Recognition of an archaeal UPF0033 protein by an antibody Fv

A surface of strands and loops poses a double chemical problem: its nonpolar side chains favor burial, while its peptide groups need new hydrogen-bond partners once water is displaced. An archaeal UPF0033 domain-containing protein presents such a surface.

Target sequence: MKRGLFVVIIGDGMLTLNLLGYHCPVPVHETRKVLENLSQGDIILVIADDIETKHDIPLLVERIGAKLLSVDEIAGEFRYIIEK

Starting Fv: VH: QVQLQESGPGLVKPSETLSLTCTVSGGSISSGGQRWGWIRQPPGKGLEWIGSILGSRKTYYNPSLKSRVTISVDTSKNQFSLKMNSMTAADTAVYYCARLQFWPQLPGYSYTPSGFAYWGQGTLVTVSS VL: QSALTQPPSVSGAPGQRVAISCTGSSANIGAGNPVHWYQQLPRTAPKLLIYGNNKRPSGVPDRFSGSQSGTSASLVITGLQPEDEADYFCQSWDYSLNARVFGTGTKVTVL

Predicted starting complex, target first:
Amino acid sequence: MKRGLFVVIIGDGMLTLNLLGYHCPVPVHETRKVLENLSQGDIILVIADDIETKHDIPLLVERIGAKLLSVDEIAGEFRYIIEK
Amino acid sequence: QVQLQESGPGLVKPSETLSLTCTVSGGSISSGGQRWGWIRQPPGKGLEWIGSILGSRKTYYNPSLKSRVTISVDTSKNQFSLKMNSMTAADTAVYYCARLQFWPQLPGYSYTPSGFAYWGQGTLVTVSS
Amino acid sequence: QSALTQPPSVSGAPGQRVAISCTGSSANIGAGNPVHWYQQLPRTAPKLLIYGNNKRPSGVPDRFSGSQSGTSASLVITGLQPEDEADYFCQSWDYSLNARVFGTGTKVTVL
Repeated sequence: MKRGLFVVIIGDGMLTLNLLGYHCPVPVHETRKVLENLSQGDIILVIADDIETKHDIPLLVERIGAKLLSVDEIAGEFRYIIEK
Repeated sequence: QVQLQESGPGLVKPSETLSLTCTVSGGSISSGGQRWGWIRQPPGKGLEWIGSILGSRKTYYNPSLKSRVTISVDTSKNQFSLKMNSMTAADTAVYYCARLQFWPQLPGYSYTPSGFAYWGQGTLVTVSS
Repeated sequence: QSALTQPPSVSGAPGQRVAISCTGSSANIGAGNPVHWYQQLPRTAPKLLIYGNNKRPSGVPDRFSGSQSGTSASLVITGLQPEDEADYFCQSWDYSLNARVFGTGTKVTVL
């Protein structure tokens, strides 16, 4: 799993964390690590295909006080828009 | 399937405020992680990005226009709007609303490539006394 | 002094190859920011032609290709067709201006 320690948001671009092919507990752990390094108000797109993320990501977001702006499912991919 | 349509006055007097609305159909303005933007083009000239908004959330403005621009969202009408204060003749342009689309990259992370994939037809706004 | 500079015009005969340059700086293309290209037919809205330097949206013919090197990008049209006569704009993010910037535009003329 590759991850940047210093995540740079480019203007009105969006940081994407692509977790396709990863299984519990990796998606939640990586999502937490990224969120911990974001500034308040930053927005991230998390993409996963592990069905357990449908429970785990919303719970993580609630526990850390972030906002889950949207959850979409397209062709077996789950897409989470999270605001720190 | 997403369609965008600008509406608003075609004539604005100098020093007055421009108000434009973009109506979105074929998709929800609040979903999909897309940003919605305003771009303008003076007649016979190039394109200038005015600003973008993610749903009803964070706004991003061209700093050259930021002091006079407000972009907002009305989710109940599936619309987003542009207000631009203190209009002058130099602001005469075709105004476009558009949707930024993001394409996910391979596993790992970095910034996501984004471009304006859907455009309205544009509306000419003339600033004249 | 635009952040992204393009030749004002290029021309070619049907079937020929034309290339459009987009010259930027270390604040935009040279920083690794992706370049997008738009085609604007007369009196119409721009249409996304290339995104992410070299990728084509669905429906864009493969005779359109993009590339990036250093602080510059290029759009190449092979097999030039009469309907390719249009204005073409590159676009990227500029860290110095803190803005999305469009290139100065290139009119392609089919002879």

All structures and outcomes here come from computational prediction, with no laboratory measurement. Numbering is sequential along each chain. Antibody residues are marked heavy or light, and unmarked residues belong to the target. Each candidate is made from, and compared with, the best design so far, called the incumbent.

The first candidate places heavy S110A and heavy P113Y in CDR-H3. The starting Fv has no reliable binding mode, so the old residues have no assignable contacts. Predicted binding is far stronger, and both replacements are kept. Heavy A110 pairs its backbone with that of T16, while heavy Y113 hydrogen-bonds to the I10 backbone and rests against G13. Removing proline may ease strand pairing, though neither replacement is tested alone.

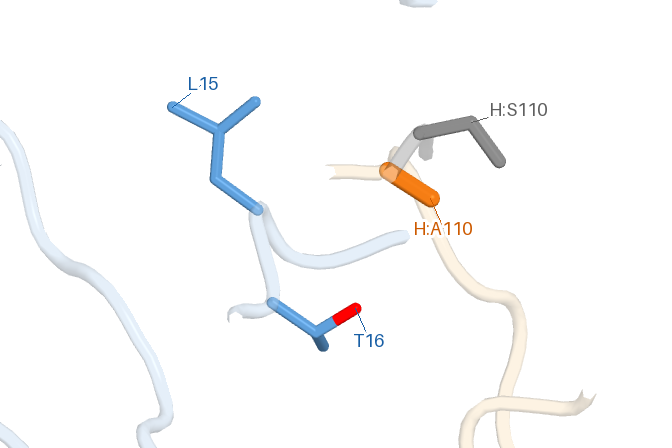
Heavy S110A beside L15 and T16, with the old side chain gray, the new one orange and target residues blue. In every panel, a dashed line is a polar contact in that particular model; some don't hold up in repeat predictions, and the text doesn't count them.

Heavy R57G, heavy A110S and light Y95D alter, respectively, a salt-bridge partner of E83, the residue paired with T16 and a ring against I10. The predicted effect is strongly negative. No dependable complex emerges, perhaps because an ion pair and a nonpolar contact are removed together.

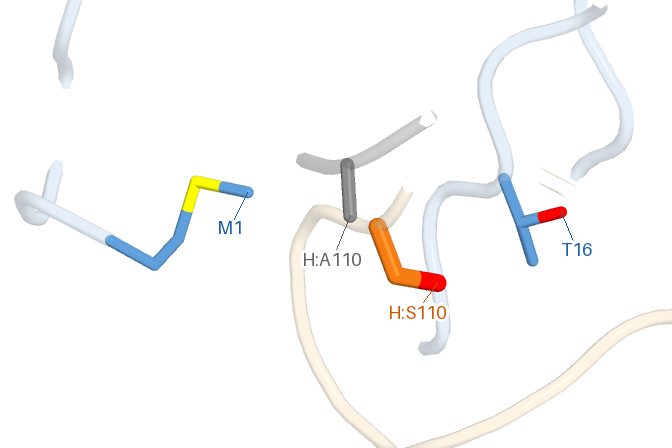
Heavy A110S with target M1 and T16.

Next come heavy G33A, where a CDR-H1 glycine grazes M14, L69 and I81, and light P34E, where proline has no lasting contact. This candidate scores above the incumbent and succeeds it. The new methyl group meets I81, plausibly filling a small hydrophobic gap. The glutamate finds no steady partner, although it may contribute indirectly.

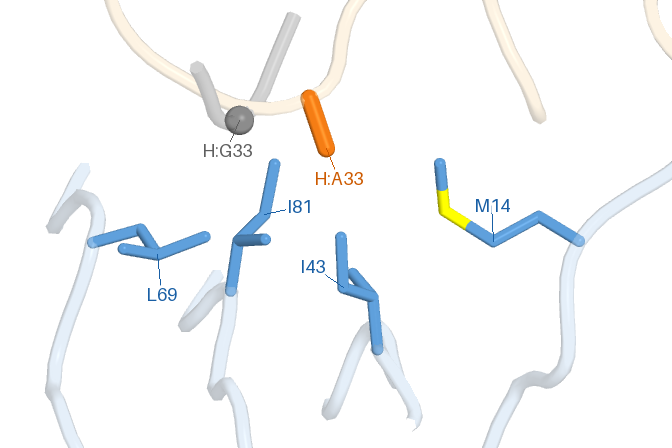
Heavy G33A among target M14, I43, L69 and I81.

Heavy R35N, heavy F102Y and heavy T112K follow. The arginine binds the D12 and G13 backbone, the phenylalanine covers G13 and M14, and the threonine hydrogen-bonds to M14 and T16. Predicted binding is much weaker. The model cannot place the Fv reliably; asparagine may be too short for the loop, or lysine too long for the space beside T16.

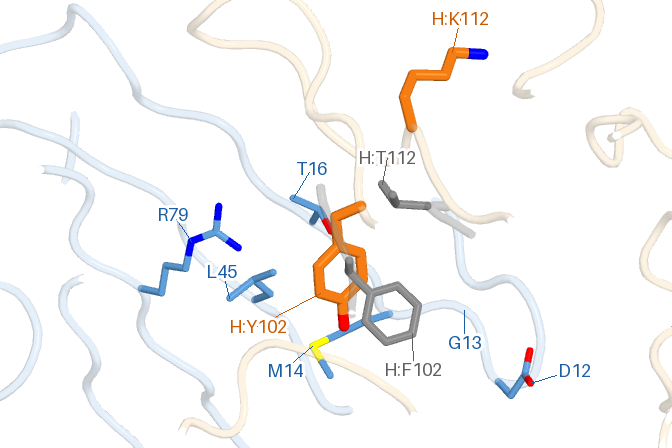
Heavy F102Y and heavy T112K near target G13, M14, T16 and R79.

Heavy Y111F is paired with light R100Y. The heavy-chain tyrosine lies against V7, I9, G13, M14 and L15 and hydrogen-bonds to the G11 and G13 backbone; the arginine forms a salt bridge with D12. The pair is predicted to diminish binding greatly. Phenylalanine retains most of the packing but neither hydrogen bond, and light Y100 offers D12 a neutral hydrogen bond and packing. Either polar loss could be costly.

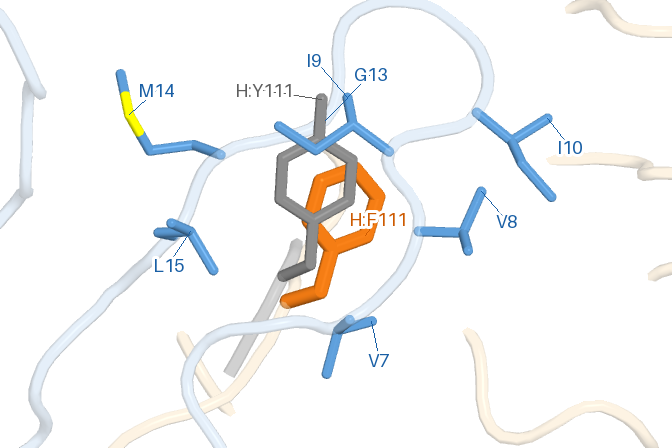
Heavy Y111F with target V7, I9, G13, M14 and L15.

In heavy G32L, heavy Q34L and heavy Y60K, the old glycine brushes L69, the glutamine has no steady partner, and the tyrosine covers G11 and D12. The candidate scores far below the incumbent. Heavy L32 reaches L69 and I81 and the lysine keeps the tyrosine's neighbors, but CDR-H3 loses contacts with I9, I10 and N18. Added bulk may shift the whole fit.

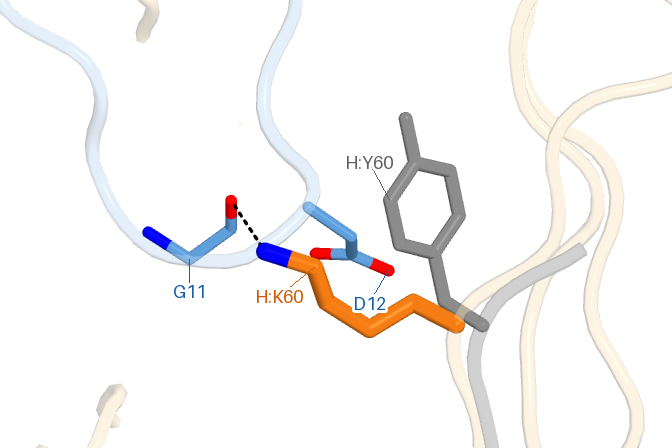
Heavy Y60K beside target G11 and D12, with the old binder superimposed on the new pose.

Heavy L106Y changes a residue whose backbone binds N18, while heavy Y111E changes the tyrosine lodged against the target loop. The combination is predicted to be very harmful. Heavy Y106 only skims N18, and the glutamate hardly reaches V8 and L15. A carboxylate probably suits these nonpolar surroundings poorly.

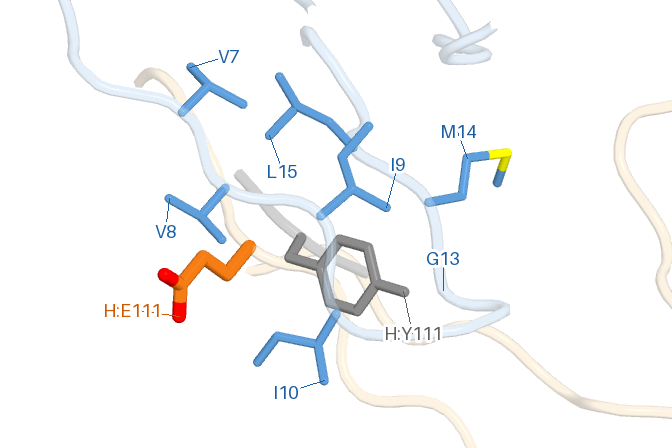
Heavy Y111E with target V7, V8, I9 and L15.

Heavy F102E and heavy Y111M exchange two rings that both contact G13 and M14. Predicted binding is far weaker. Glutamate keeps the backbone bond to R79 and lies against M14 and L45, where burying charge is likely expensive. Methionine preserves the tyrosine's packing partners but loses its hydrogen bonds, suggesting that packing alone may not suffice.

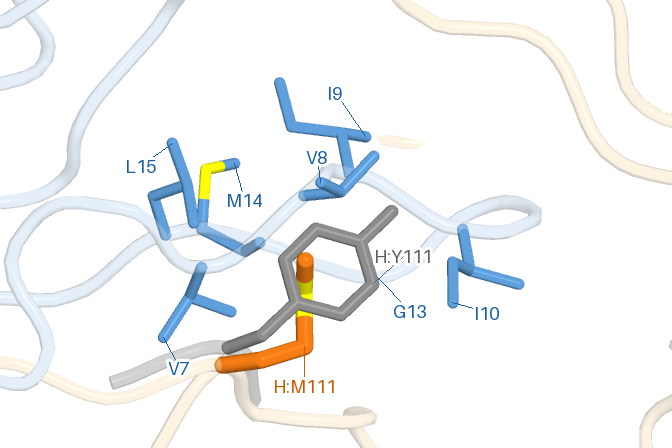
Heavy Y111M among target V7, I9, G13, M14 and L15.

Another candidate combines heavy P104N, heavy Y113F and light R100G. The proline sits against T16, N18 and I47, the tyrosine binds the I10 backbone, and the arginine pairs with D12. The predicted effect is large and negative. No trustworthy pose remains, possibly because a rigid ring, a hydroxyl and a charge all disappear.

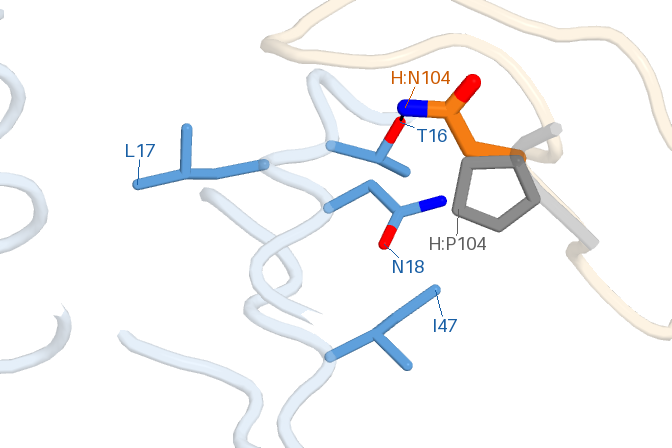
Heavy P104N near target T16, L17, N18 and I47.

Heavy A33G, heavy Q101I and heavy P104Y replace the methyl against I81, a hydrogen-bond partner of R79 and that same proline. They are predicted to diminish binding sharply. Glycine scarcely reaches I81, isoleucine disengages, and tyrosine contacts T16 and I47 but not N18. Heavy F102 and heavy T112 lose hydrogen bonds to R79 and T16, so CDR-H3 may sit less well despite gains elsewhere.

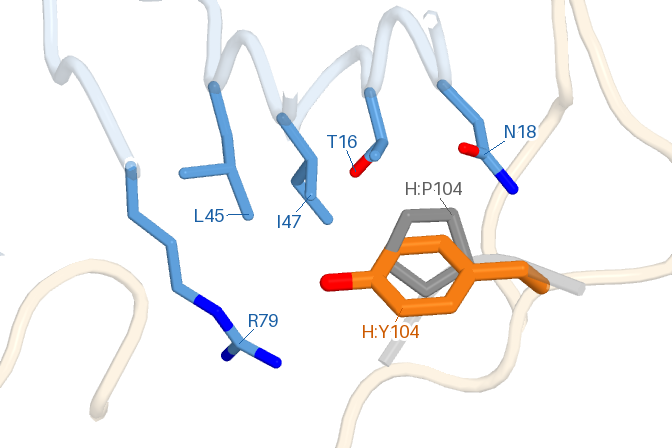
Heavy P104Y with target T16, N18, I47 and R79.

Heavy A33V enlarges the side chain facing I81, and heavy G108E replaces a glycine paired with the N18 backbone. This candidate scores far below the incumbent and lacks a convincing pose. Valine may overfill its space, or the loop may need glycine's conformational freedom.

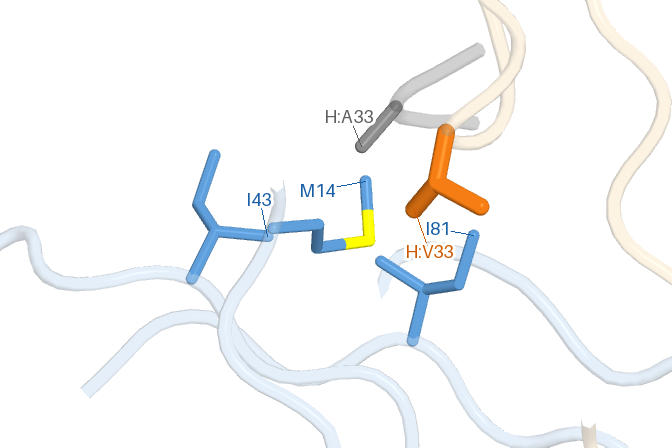
Heavy A33V near target M14, I43 and I81, superimposed on the earlier design's pose.

Heavy Q34W, heavy Y109F and heavy T112L involve the unengaged glutamine, a tyrosine against L15, V34 and I44, and the threonine bonded to M14 and T16. Much weaker binding is predicted. The geometry is unresolved, although leucine's lack of a hydroxyl for T16 is one possible cause.

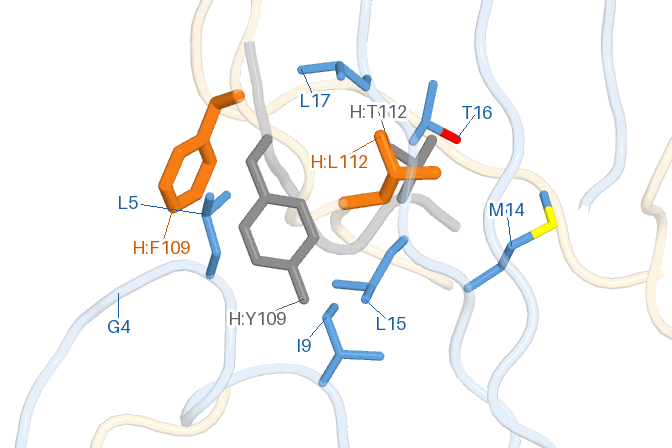
Heavy Y109F and heavy T112L with target L5, M14, L15 and T16.

Heavy G32M and heavy A33G, at positions facing L69 and I81, accompany heavy Y111F at the loop-binding tyrosine. The set is predicted to be highly harmful. No clear binding mode survives; removing both the methyl and the hydroxyl plausibly loosens two separate anchors.

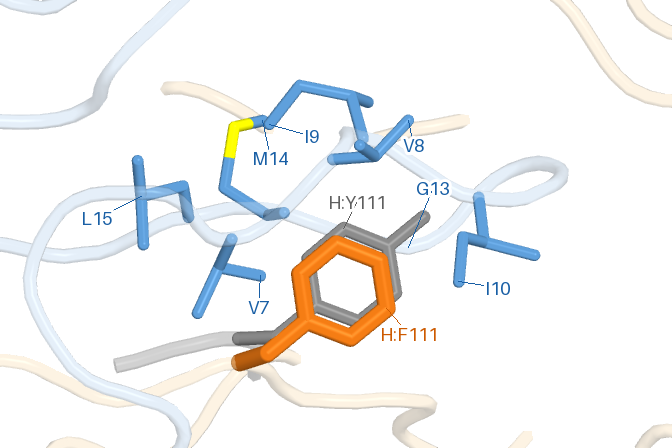
Heavy Y111F beside target V7, I9, G13 and M14.

Heavy R57P alters a CDR-H2 arginine that now has no stable contact, and heavy P104A alters the proline against T16, N18 and I47. The predicted effect is strongly negative, and the Fv's placement becomes uncertain. Because proline restricts the backbone, adding one and removing another may reshape both loops.

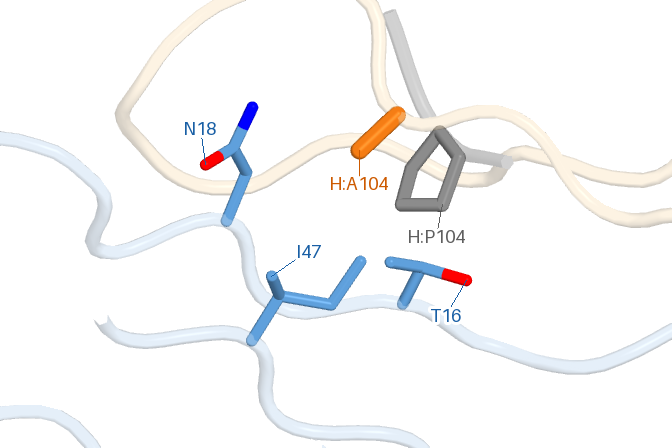
Heavy P104A with target T16, N18 and I47.

Heavy T112V swaps the hydroxyl beside T16 for a methyl, while light W93R replaces a ring against I10 and G11. Predicted binding is much weaker, with no credible complex. Valine preserves threonine's shape, so the missing hydrogen bond may matter, but trading the tryptophan for a charge could equally be responsible.

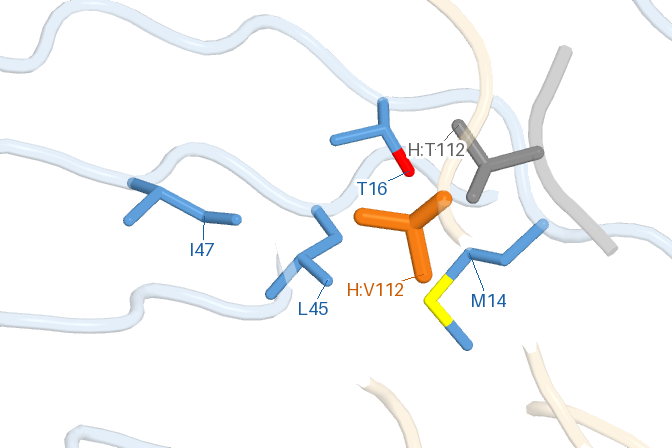
Heavy T112V near target M14, T16, L45 and I47.

Heavy Q34Y, heavy A110S and light Y95F change the unengaged glutamine, the alanine paired with T16 and a tyrosine that grazes V8 and I10. Together they are predicted to boost binding, and all are kept. Heavy Y34 hydrogen-bonds to D72 and leans on I81, heavy S110 adds a side-chain bond to T16 while keeping the backbone pairing, and light F95 settles against I10. Each may contribute. Serine's fit here suggests that it was not the main obstacle in the start or the second candidate.

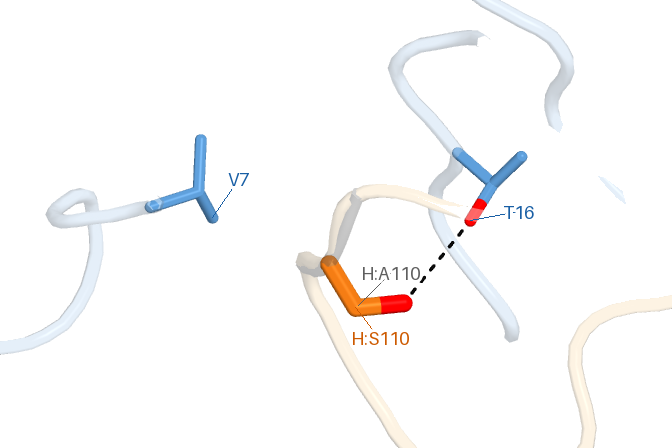
Heavy A110S with target V7 and T16.

This candidate is the best overall and scores far above the start, with a confidently modelled interface. Its net replacements are heavy G33A, heavy Q34Y, heavy P113Y, light P34E and light Y95F.

Final Fv: VH: QVQLQESGPGLVKPSETLSLTCTVSGGSISSGAYRWGWIRQPPGKGLEWIGSILGSRKTYYNPSLKSRVTISVDTSKNQFSLKMNSMTAADTAVYYCARLQFWPQLPGYSYTYSGFAYWGQGTLVTVSS VL: QSALTQPPSVSGAPGQRVAISCTGSSANIGAGNEVHWYQQLPRTAPKLLIYGNNKRPSGVPDRFSGSQSGTSASLVITGLQPEDEADYFCQSWDFSLNARVFGTGTKVTVL

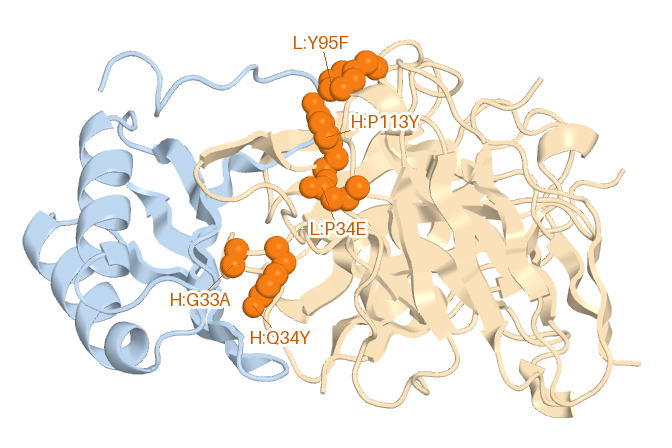
The final complex, with the target pale blue, the binder pale orange and side chains that differ from the start as orange spheres.

The predictions favor a CDR-H3 that pairs with the target strand at M14, T16 and N18 through heavy T112, a small alanine or serine at heavy 110, and heavy G108. Heavy F102, heavy P104 and heavy Y109 supply the surrounding packing, while tyrosines at heavy 111 and 113 both cover the target loop and hydrogen-bond to its backbone. Heavy R35 and light R100 complement the charge of D12, and the rings of heavy Y60, light W93 and light F95 line the stretch from I10 to D12. Near I81, the favored arrangement is alanine at heavy 33 beside a tyrosine that reaches D72.

The predictions disfavor removing the hydroxyls of heavy Y111 and heavy T112, removing the arginines near D12, putting charge into nonpolar contacts, and replacing heavy P104 or heavy G108. Every candidate carries several replacements, so each of these preferences remains an inference.